The target was a nuclear transport factor 2 family protein from Hyphomicrobiales.

Target sequence: MSDHAETIRKLYAAFVADDRTTAESLIAPGFTFTSPHDDALDRDAYFQTCWPNGGKIEDISVETVLVEGDTAYATYKATAPGGRTFRNVEVFTFDGRLVATVDVYFGAERVNGAFAAKPRS

Starting minibinder sequence: LNLFEDLDGLSSEEKDLYYDAFMSFRRRIGKDENGKIKVDDKEKVEKVFDELRKELPEEFKKSIDVLYDKIMKKFQ

Predicted complex (target, then binder):
């Protein structure tokens, strides 16, 4: 089991616990965050626009963390208010022990266990 | 809370289980109005740990015990 897998699990734990200090200790100064909504947000922009969403997430259940060198793939199921659930894949790269990038791939949302009638946008 | 530090006594596998145990604990104990985990009621905390020990697989035992010890320091 690699230190990268522990770092990823610790980062998710910090995110849902609103422990920004821990999260800042795990990410590189040149960190970028990419998702369907965001294209390479830098470290400051990530903490300003994305980090507050952690308080809205009711649960993250990590399913798999696979590490290949300095790249890792994590899958999880998230629960959000209103009976919303979704599953994501996130791809991490590392610079030494620190997370250098995160790329997020969204799964479709379910509402109260049912596939949503329209995609979120 | 110093929940994510000083895990040196756990193996790599046990550290993964520790974070999973933490997520399960948070799911059950909930969060306060400020988004922080609700560790203000000792009786509720003890009940949630009883649930974790009963419901999670045996391999979680050591990780749950470490989490319990860290959380219970709040009540010393």
């Amino acid at each position: 089991m690699s230190d990268h897998a522990e770092t990823i699990r610790k980062l998710y734990a910090a995110f849902v616990a609103d422990d920004r200090t821990t999260a800042e200790s795990l990410i590189a100064p040149g960190f970028t965050f990419t998702s369907p909504h965001d294209d390479a947000l830098d470290r400051d922009a990530y903490f300003q626009t994305c980090w507050p969403n952690g308080g809205k997430i009711e649960d993250i259940s990590v399913e798999t963390v696979l590490v290949e060198g300095d790249t890792a793939y994590a899958t999880y199921k998230a629960t959000a208010p209103g009976g919303r659930t979704f599953r994501n894949v996130e791809v991490f790269t590392f610079d030494g022990r620190l997370v250098a990038t995160v790329d997020v791939y969204f799964g479709a949302e379910r509402v109260n266990g049912a596939f949503a009638a329209k995609p979120r946008s | 809370l110093n929940l994510f530090e000083d895990l040196d006594g756990l193996s790599s596998e046990e550290k993964d289980l520790y974070y999973d145990a933490f997520m399960s604990f948070r799911r059950r104990i909930g969060k306060d109005e400020n988004g922080k985990i609700k560790v203000d009621d000792k009786e509720k905390v003890e009940k949630v740990f009883d649930e974790l020990r009963k419901e999670l697989p045996e391999e979680f035992k050591k990780s749950i015990d470490v989490l319990y010890d860290k959380i219970m320091k709040k009540f010393q």

All structures and binding effects described here were computed rather than measured, and may be mistaken.

The first candidate, carrying p.Phe4His, was expected to be a much weaker binder than the starting design and was discarded. The binder's loop residue Phe4 had rested against target Lys10, Ala13, Ala17 and Asp19, with a backbone hydrogen bond to Lys10. With histidine, no reliable complex was modelled. A smaller, more polar ring probably suited this alanine-rich surface poorly.

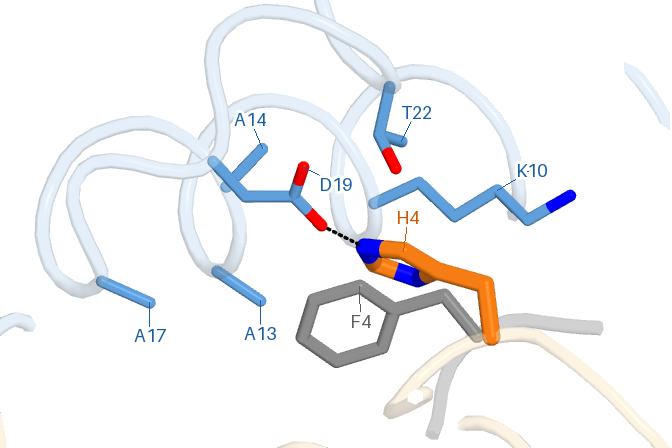
The p.Phe4His site beside target Lys10, Ala13, Ala17 and Asp19, with the old side chain in gray, the new in orange and target residues in blue. These views use one predicted model apiece and draw its polar contacts as dashes; the discussion ignores those that don't recur across predictions.

The mutation p.Lys15Arg, in the binder's first helix, was predicted to be highly beneficial and gave the new running best. Like lysine, arginine packed against target Glu6 and formed a salt bridge with it, while binder Lys36 gained a hydrogen bond to the backbone of target Ala17. Arginine's broad guanidinium group may have engaged the carboxylate more effectively.

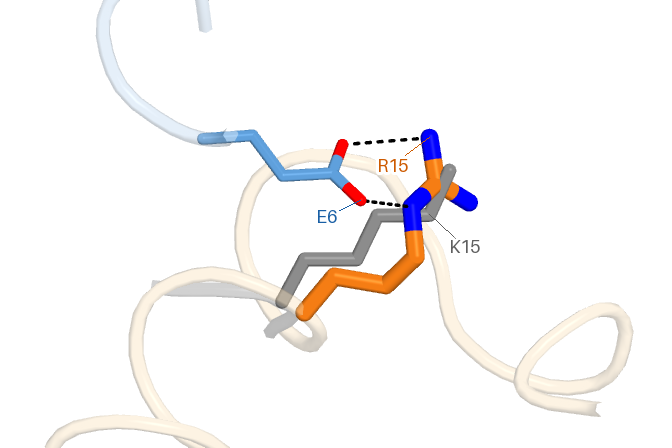
The p.Lys15Arg site with target Glu6.

Together, p.Glu13Met and p.Asp20Tyr were expected to hurt, and neither was kept. Binder position 13 made no lasting target contact with either side chain. Nearby in the same helix, Asp20 had formed a salt bridge with target Arg9, whereas tyrosine found no stable partner. Binder Met23 also lost its packing against target Tyr12. The cost could not be assigned to either mutation alone.

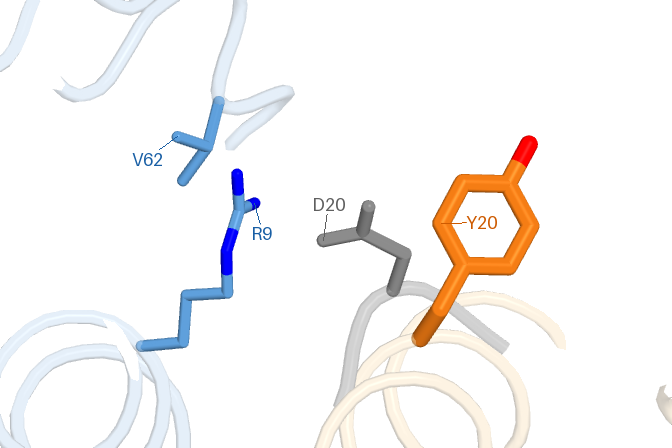
The p.Asp20Tyr site with target Arg9 and Val62.

A candidate combining p.Phe4Trp and p.Asp16Ala was less likely to bind, by the model, and was set aside. Tryptophan still touched target Ala13 and Thr22 and made a hydrogen bond to Asp19, but lost the contact with Ala17 and the backbone bond to Lys10. Alanine at binder position 16 lay against target Glu6 instead of Arg9. The larger ring may have fitted poorly, although either mutation could have been responsible.

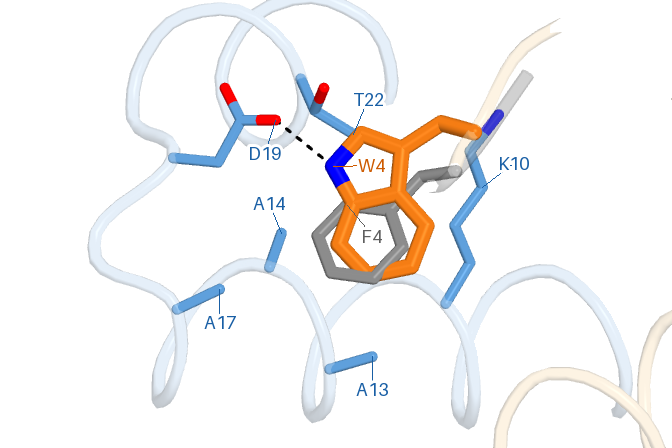
The p.Phe4Trp site with target Lys10, Ala13, Ala17, Asp19 and Thr22.

With p.Asp16Gln, the design was expected to be a stronger binder, and it became the running best. In the preceding best, aspartate had only packed against target Arg9. Glutamine reached Ala5, Glu6 and Arg9 on the target helix and made a hydrogen bond to Arg9, while binder Ser12 gained one to Glu6. A longer, neutral side chain plausibly suited a site flanked by both charges.

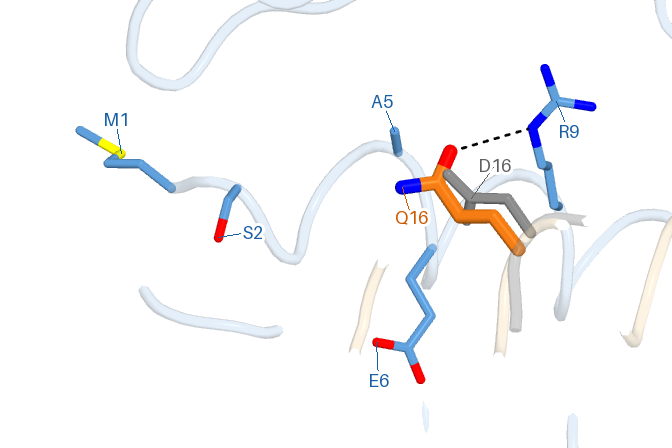
The p.Asp16Gln site with target Ala5, Glu6 and Arg9.

The pair p.Phe4Gly and p.Phe22Leu was predicted to be strongly deleterious and was rejected. Glycine retained the backbone hydrogen bond to target Lys10 but none of the ring's packing against Ala13, Ala14, Ala17, Asp19 and Thr22. Leucine, in the binder's first helix, failed to maintain the contacts of Phe22 with target Ala13 and Ala17. Removing both rings presumably left this nonpolar patch poorly covered.

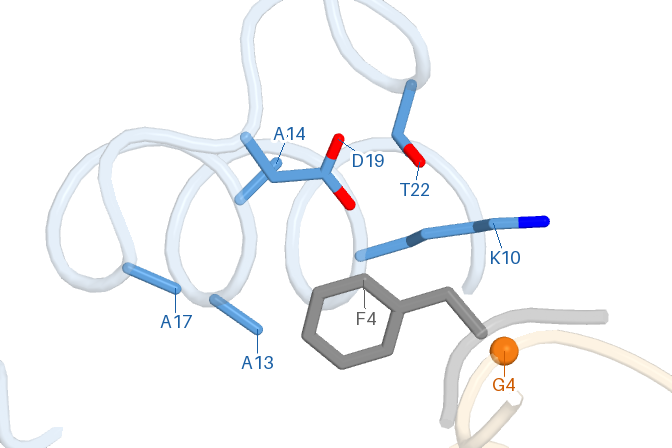
The p.Phe4Gly site with target Lys10, Ala13, Ala14, Ala17, Asp19 and Thr22.

The substitution p.Met23Leu was predicted to be neutral, so methionine stayed. From the binder's first helix, Met23 had touched target Ala13, Val16 and Ile60, whereas leucine touched only Val16. Hydrophobic contact with that valine may have been sufficient.

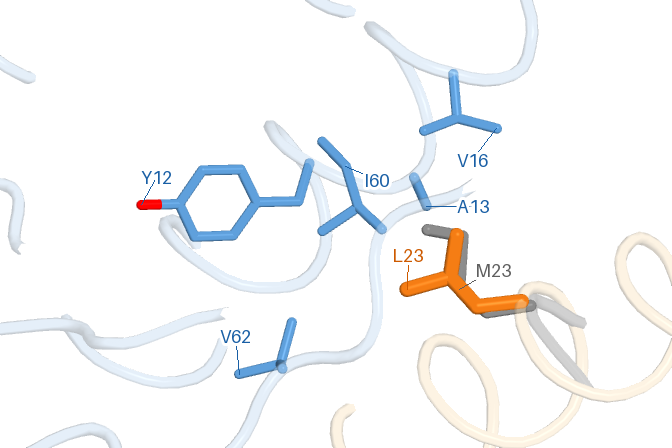
The p.Met23Leu site with target Ala13, Val16 and Ile60.

Introducing p.Ser12Glu with p.Asp20Pro was expected to yield a weaker binder, and the running best was unchanged. At binder position 12, a hydrogen bond to target Glu6 gave way to packing against Met1. Proline lost the salt bridge to target Arg9, and binder Gln16 no longer packed on that arginine. Added negative charge near Glu6 and proline's tendency to distort helices were both possible causes.

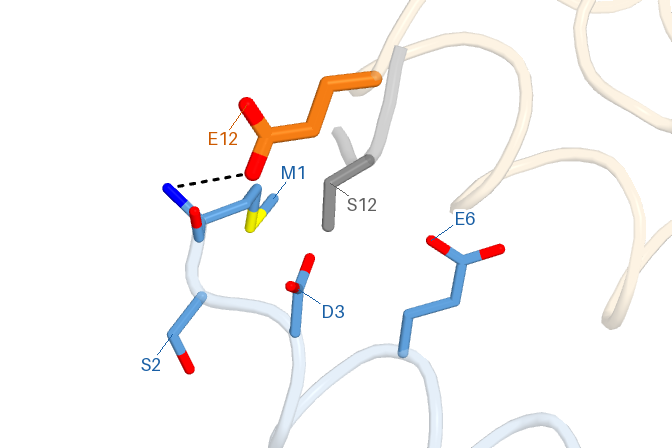
The p.Ser12Glu site with target Met1, Ser2, Asp3 and Glu6.

The model rated a candidate with p.Arg15Ala and p.Lys31Arg far less likely to bind, and it was dropped. Binder Arg15 had paired with target Glu6, while the loop residue Lys31 had packed against target Glu58 and hydrogen-bonded to its backbone. The variant could not be placed on the target with confidence. Alanine could not supply the salt bridge, but the change in the loop may also have contributed.

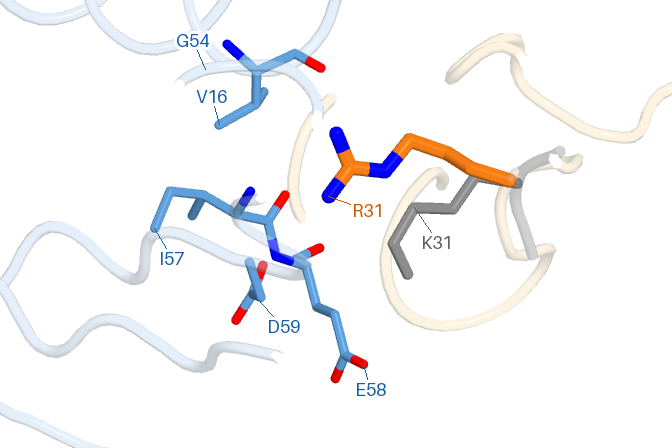
The p.Lys31Arg site, with the variant laid onto the earlier design's pose, near target Ile57, Glu58 and Asp59.

The mutation p.Asp20Asn was expected to make little difference and was not adopted. Asparagine replaced the salt bridge to target Arg9 with a hydrogen bond and packing, suggesting that binder position 20 did not need a negative charge.

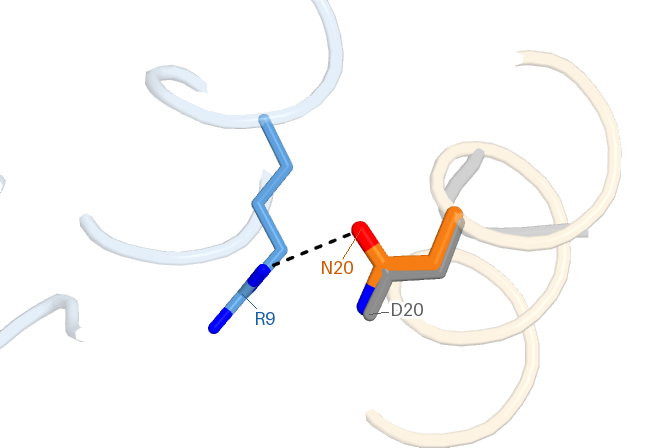
The p.Asp20Asn site with target Arg9.

In combination, p.Asp20Gln and p.Arg27Lys were expected to help, and both entered the running best. Glutamine only grazed target Arg9, and lysine, further along the same binder helix, packed against target Asp59 without arginine's salt bridge. Meanwhile, binder Lys31 gained a hydrogen bond to the backbone of target Gly55 and packing against Lys56. Better seating of this loop may have outweighed the lost salt bridges, although neither mutation was tested alone.

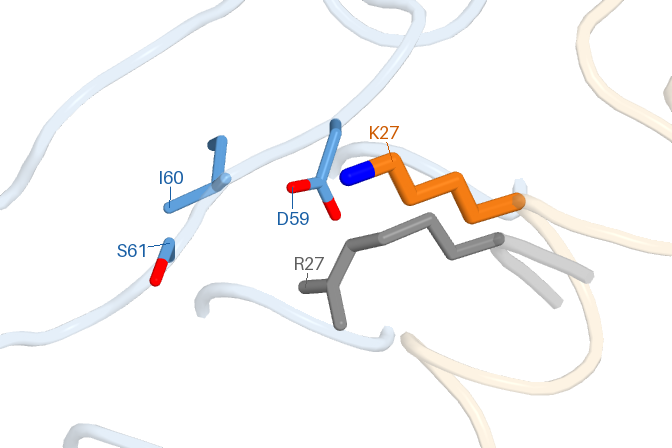
The p.Arg27Lys site with target Asp59, Ile60 and Ser61.

A much weaker binder was expected from p.Gln20Tyr with p.Met23Ile, and the pair was discarded. Binder Gln20 had been marginal to the interface, whereas Met23 had lain against target Ala13, Val16 and Ile60. No dependable complex emerged. Isoleucine's β-branched side chain may have fitted less readily than methionine or leucine, but the bulky tyrosine could equally have interfered.

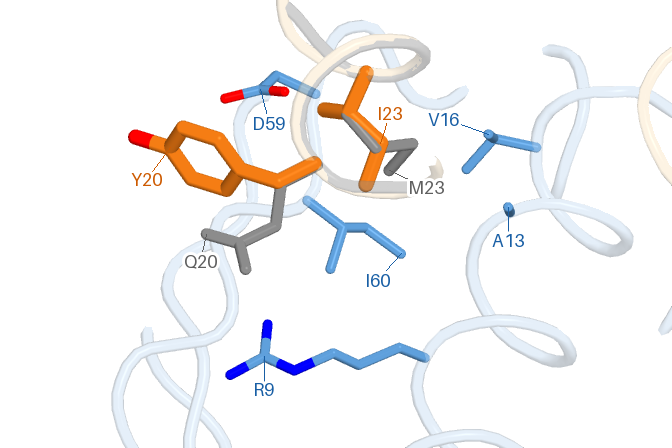
The p.Gln20Tyr and p.Met23Ile sites, with the variant laid onto the earlier design's pose, near target Arg9, Ala13, Val16 and Ile60.

On its own, p.Lys31Gln was predicted to be severely deleterious, so lysine was retained. Binder Lys31 had hydrogen-bonded to the backbone of target Gly55 and packed against Lys56 and Glu58. With glutamine, the binding arrangement became uncertain. Lysine's reach and terminal ammonium group probably suited the backbone carbonyls and acidic residues there.

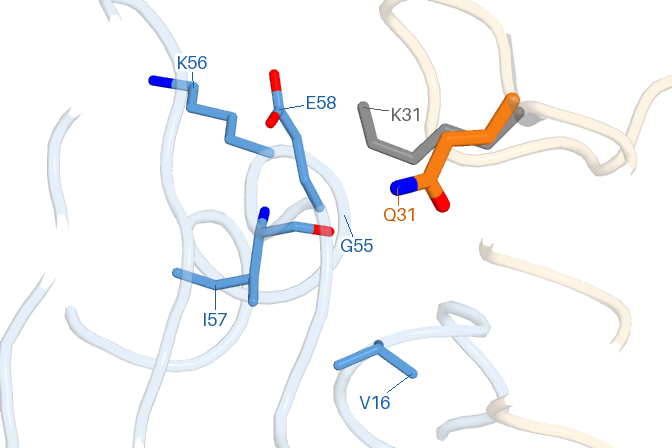
The p.Lys31Gln site, with the variant laid onto the earlier design's pose, near target Gly55, Lys56 and Glu58.

The reversion p.Gln16Asp was expected to hurt considerably and was not kept. Aspartate still packed against target Arg9 but lost the hydrogen bond to it and the contacts with Ala5 and Glu6. Binder Ser12 also lost its bond to target Glu6. This mirrored the earlier substitution and supported a preference for the longer, uncharged side chain.

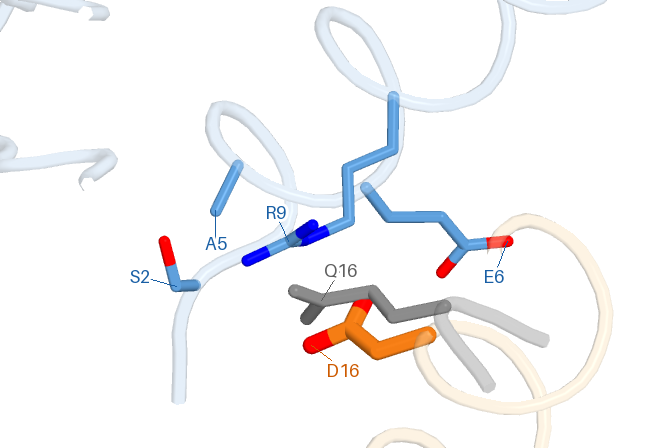
The p.Gln16Asp site with target Ala5, Glu6 and Arg9.

With p.Arg15His and p.Tyr19Met, binding was much less likely, by the model, and the running best stood. Binder Arg15 had supplied the salt bridge to target Glu6, and Tyr19, one helical turn away, had covered target Arg9, Lys10 and Ala13. The variant had no convincing modelled complex. Histidine is short and mostly uncharged, and methionine lacks a flat ring, so either could have undermined contact with the target helix.

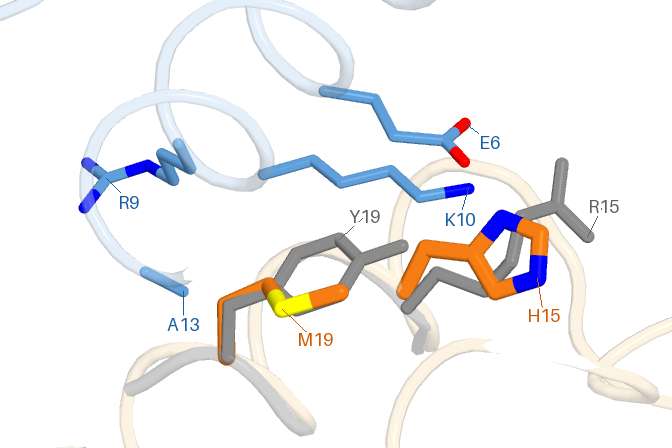
The p.Arg15His and p.Tyr19Met sites, with the variant laid onto the earlier design's pose, near target Glu6, Arg9, Lys10 and Ala13.

The truncation p.Lys27Ala was expected to produce a far weaker binder and was rejected. Alanine still touched target Asp59, and the binder even gained contacts elsewhere, so the contacts did not explain the result. A positive charge near target Glu58 and Asp59 may have mattered even without a direct salt bridge.

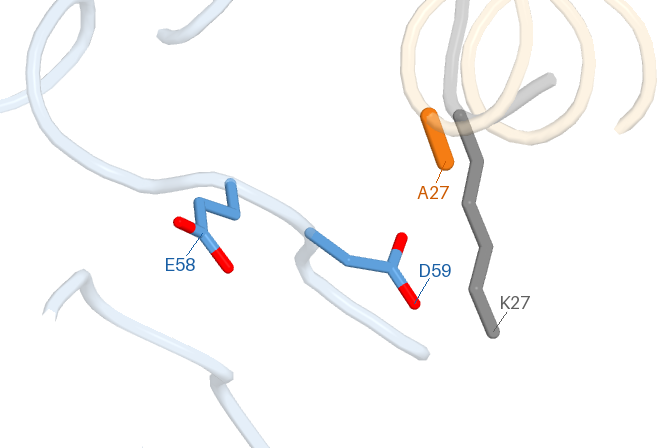
The p.Lys27Ala site with target Glu58 and Asp59.

The combination of p.Met23Phe and p.Lys36Val was predicted to be highly deleterious and was not carried forward. Binder Met23 had fitted against target Ala13, Val16 and Ile60, while the loop residue Lys36 had only brushed target Ala17 and Asp18. No trustworthy complex was obtained. A rigid ring may have crowded the methionine site, though an effect of valine on the loop could not be excluded.

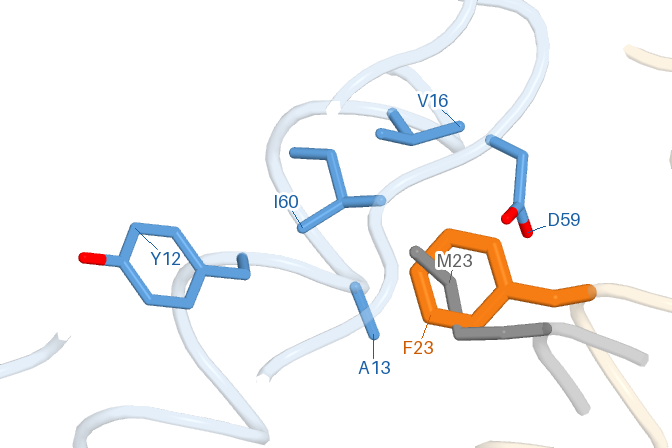
The p.Met23Phe site with target Tyr12, Ala13, Val16 and Ile60.

The best design overall carried p.Lys15Arg, p.Asp16Gln, p.Asp20Gln and p.Arg27Lys. It was expected to be a much stronger binder than the starting design, and its interface was modelled with confidence.

Final sequence: LNLFEDLDGLSSEERQLYYQAFMSFRKRIGKDENGKIKVDDKEKVEKVFDELRKELPEEFKKSIDVLYDKIMKKFQ

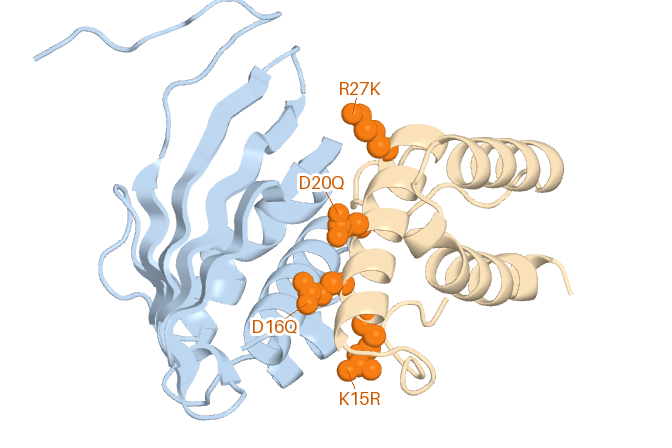
The whole final complex, with the target in pale blue, the binder in pale orange and side chains differing from the start as orange spheres.

The predictions favored a binder that covered the target's nonpolar patch at Ala13, Val16 and Ala17 and met the residues on either side with polar groups. At the centre were binder Phe4, Tyr19 and Phe22, with methionine or leucine at position 23. On one flank, the model preferred Arg15 opposite target Glu6 and a neutral Gln16 spanning target Ala5, Glu6 and Arg9, supported by binder Ser12. On the other, it favored positive side chains at binder positions 27 and 31, near target Gly55 to Asp59. Binder Arg26, never varied, hydrogen-bonded to the backbone of target Val16, Ile57 and Glu58. Position 20 tolerated a small amide and needed no salt bridge.

The clearest choices to avoid, according to the predictions, were histidine at binder position 4, aspartate at 16, alanine at 27 and glutamine at 31. Other replacements of the aromatic residues or Arg15, glutamate at 12, tyrosine or proline at 20, and isoleucine or phenylalanine at 23 were disfavored only in paired mutations, so their individual costs remained uncertain.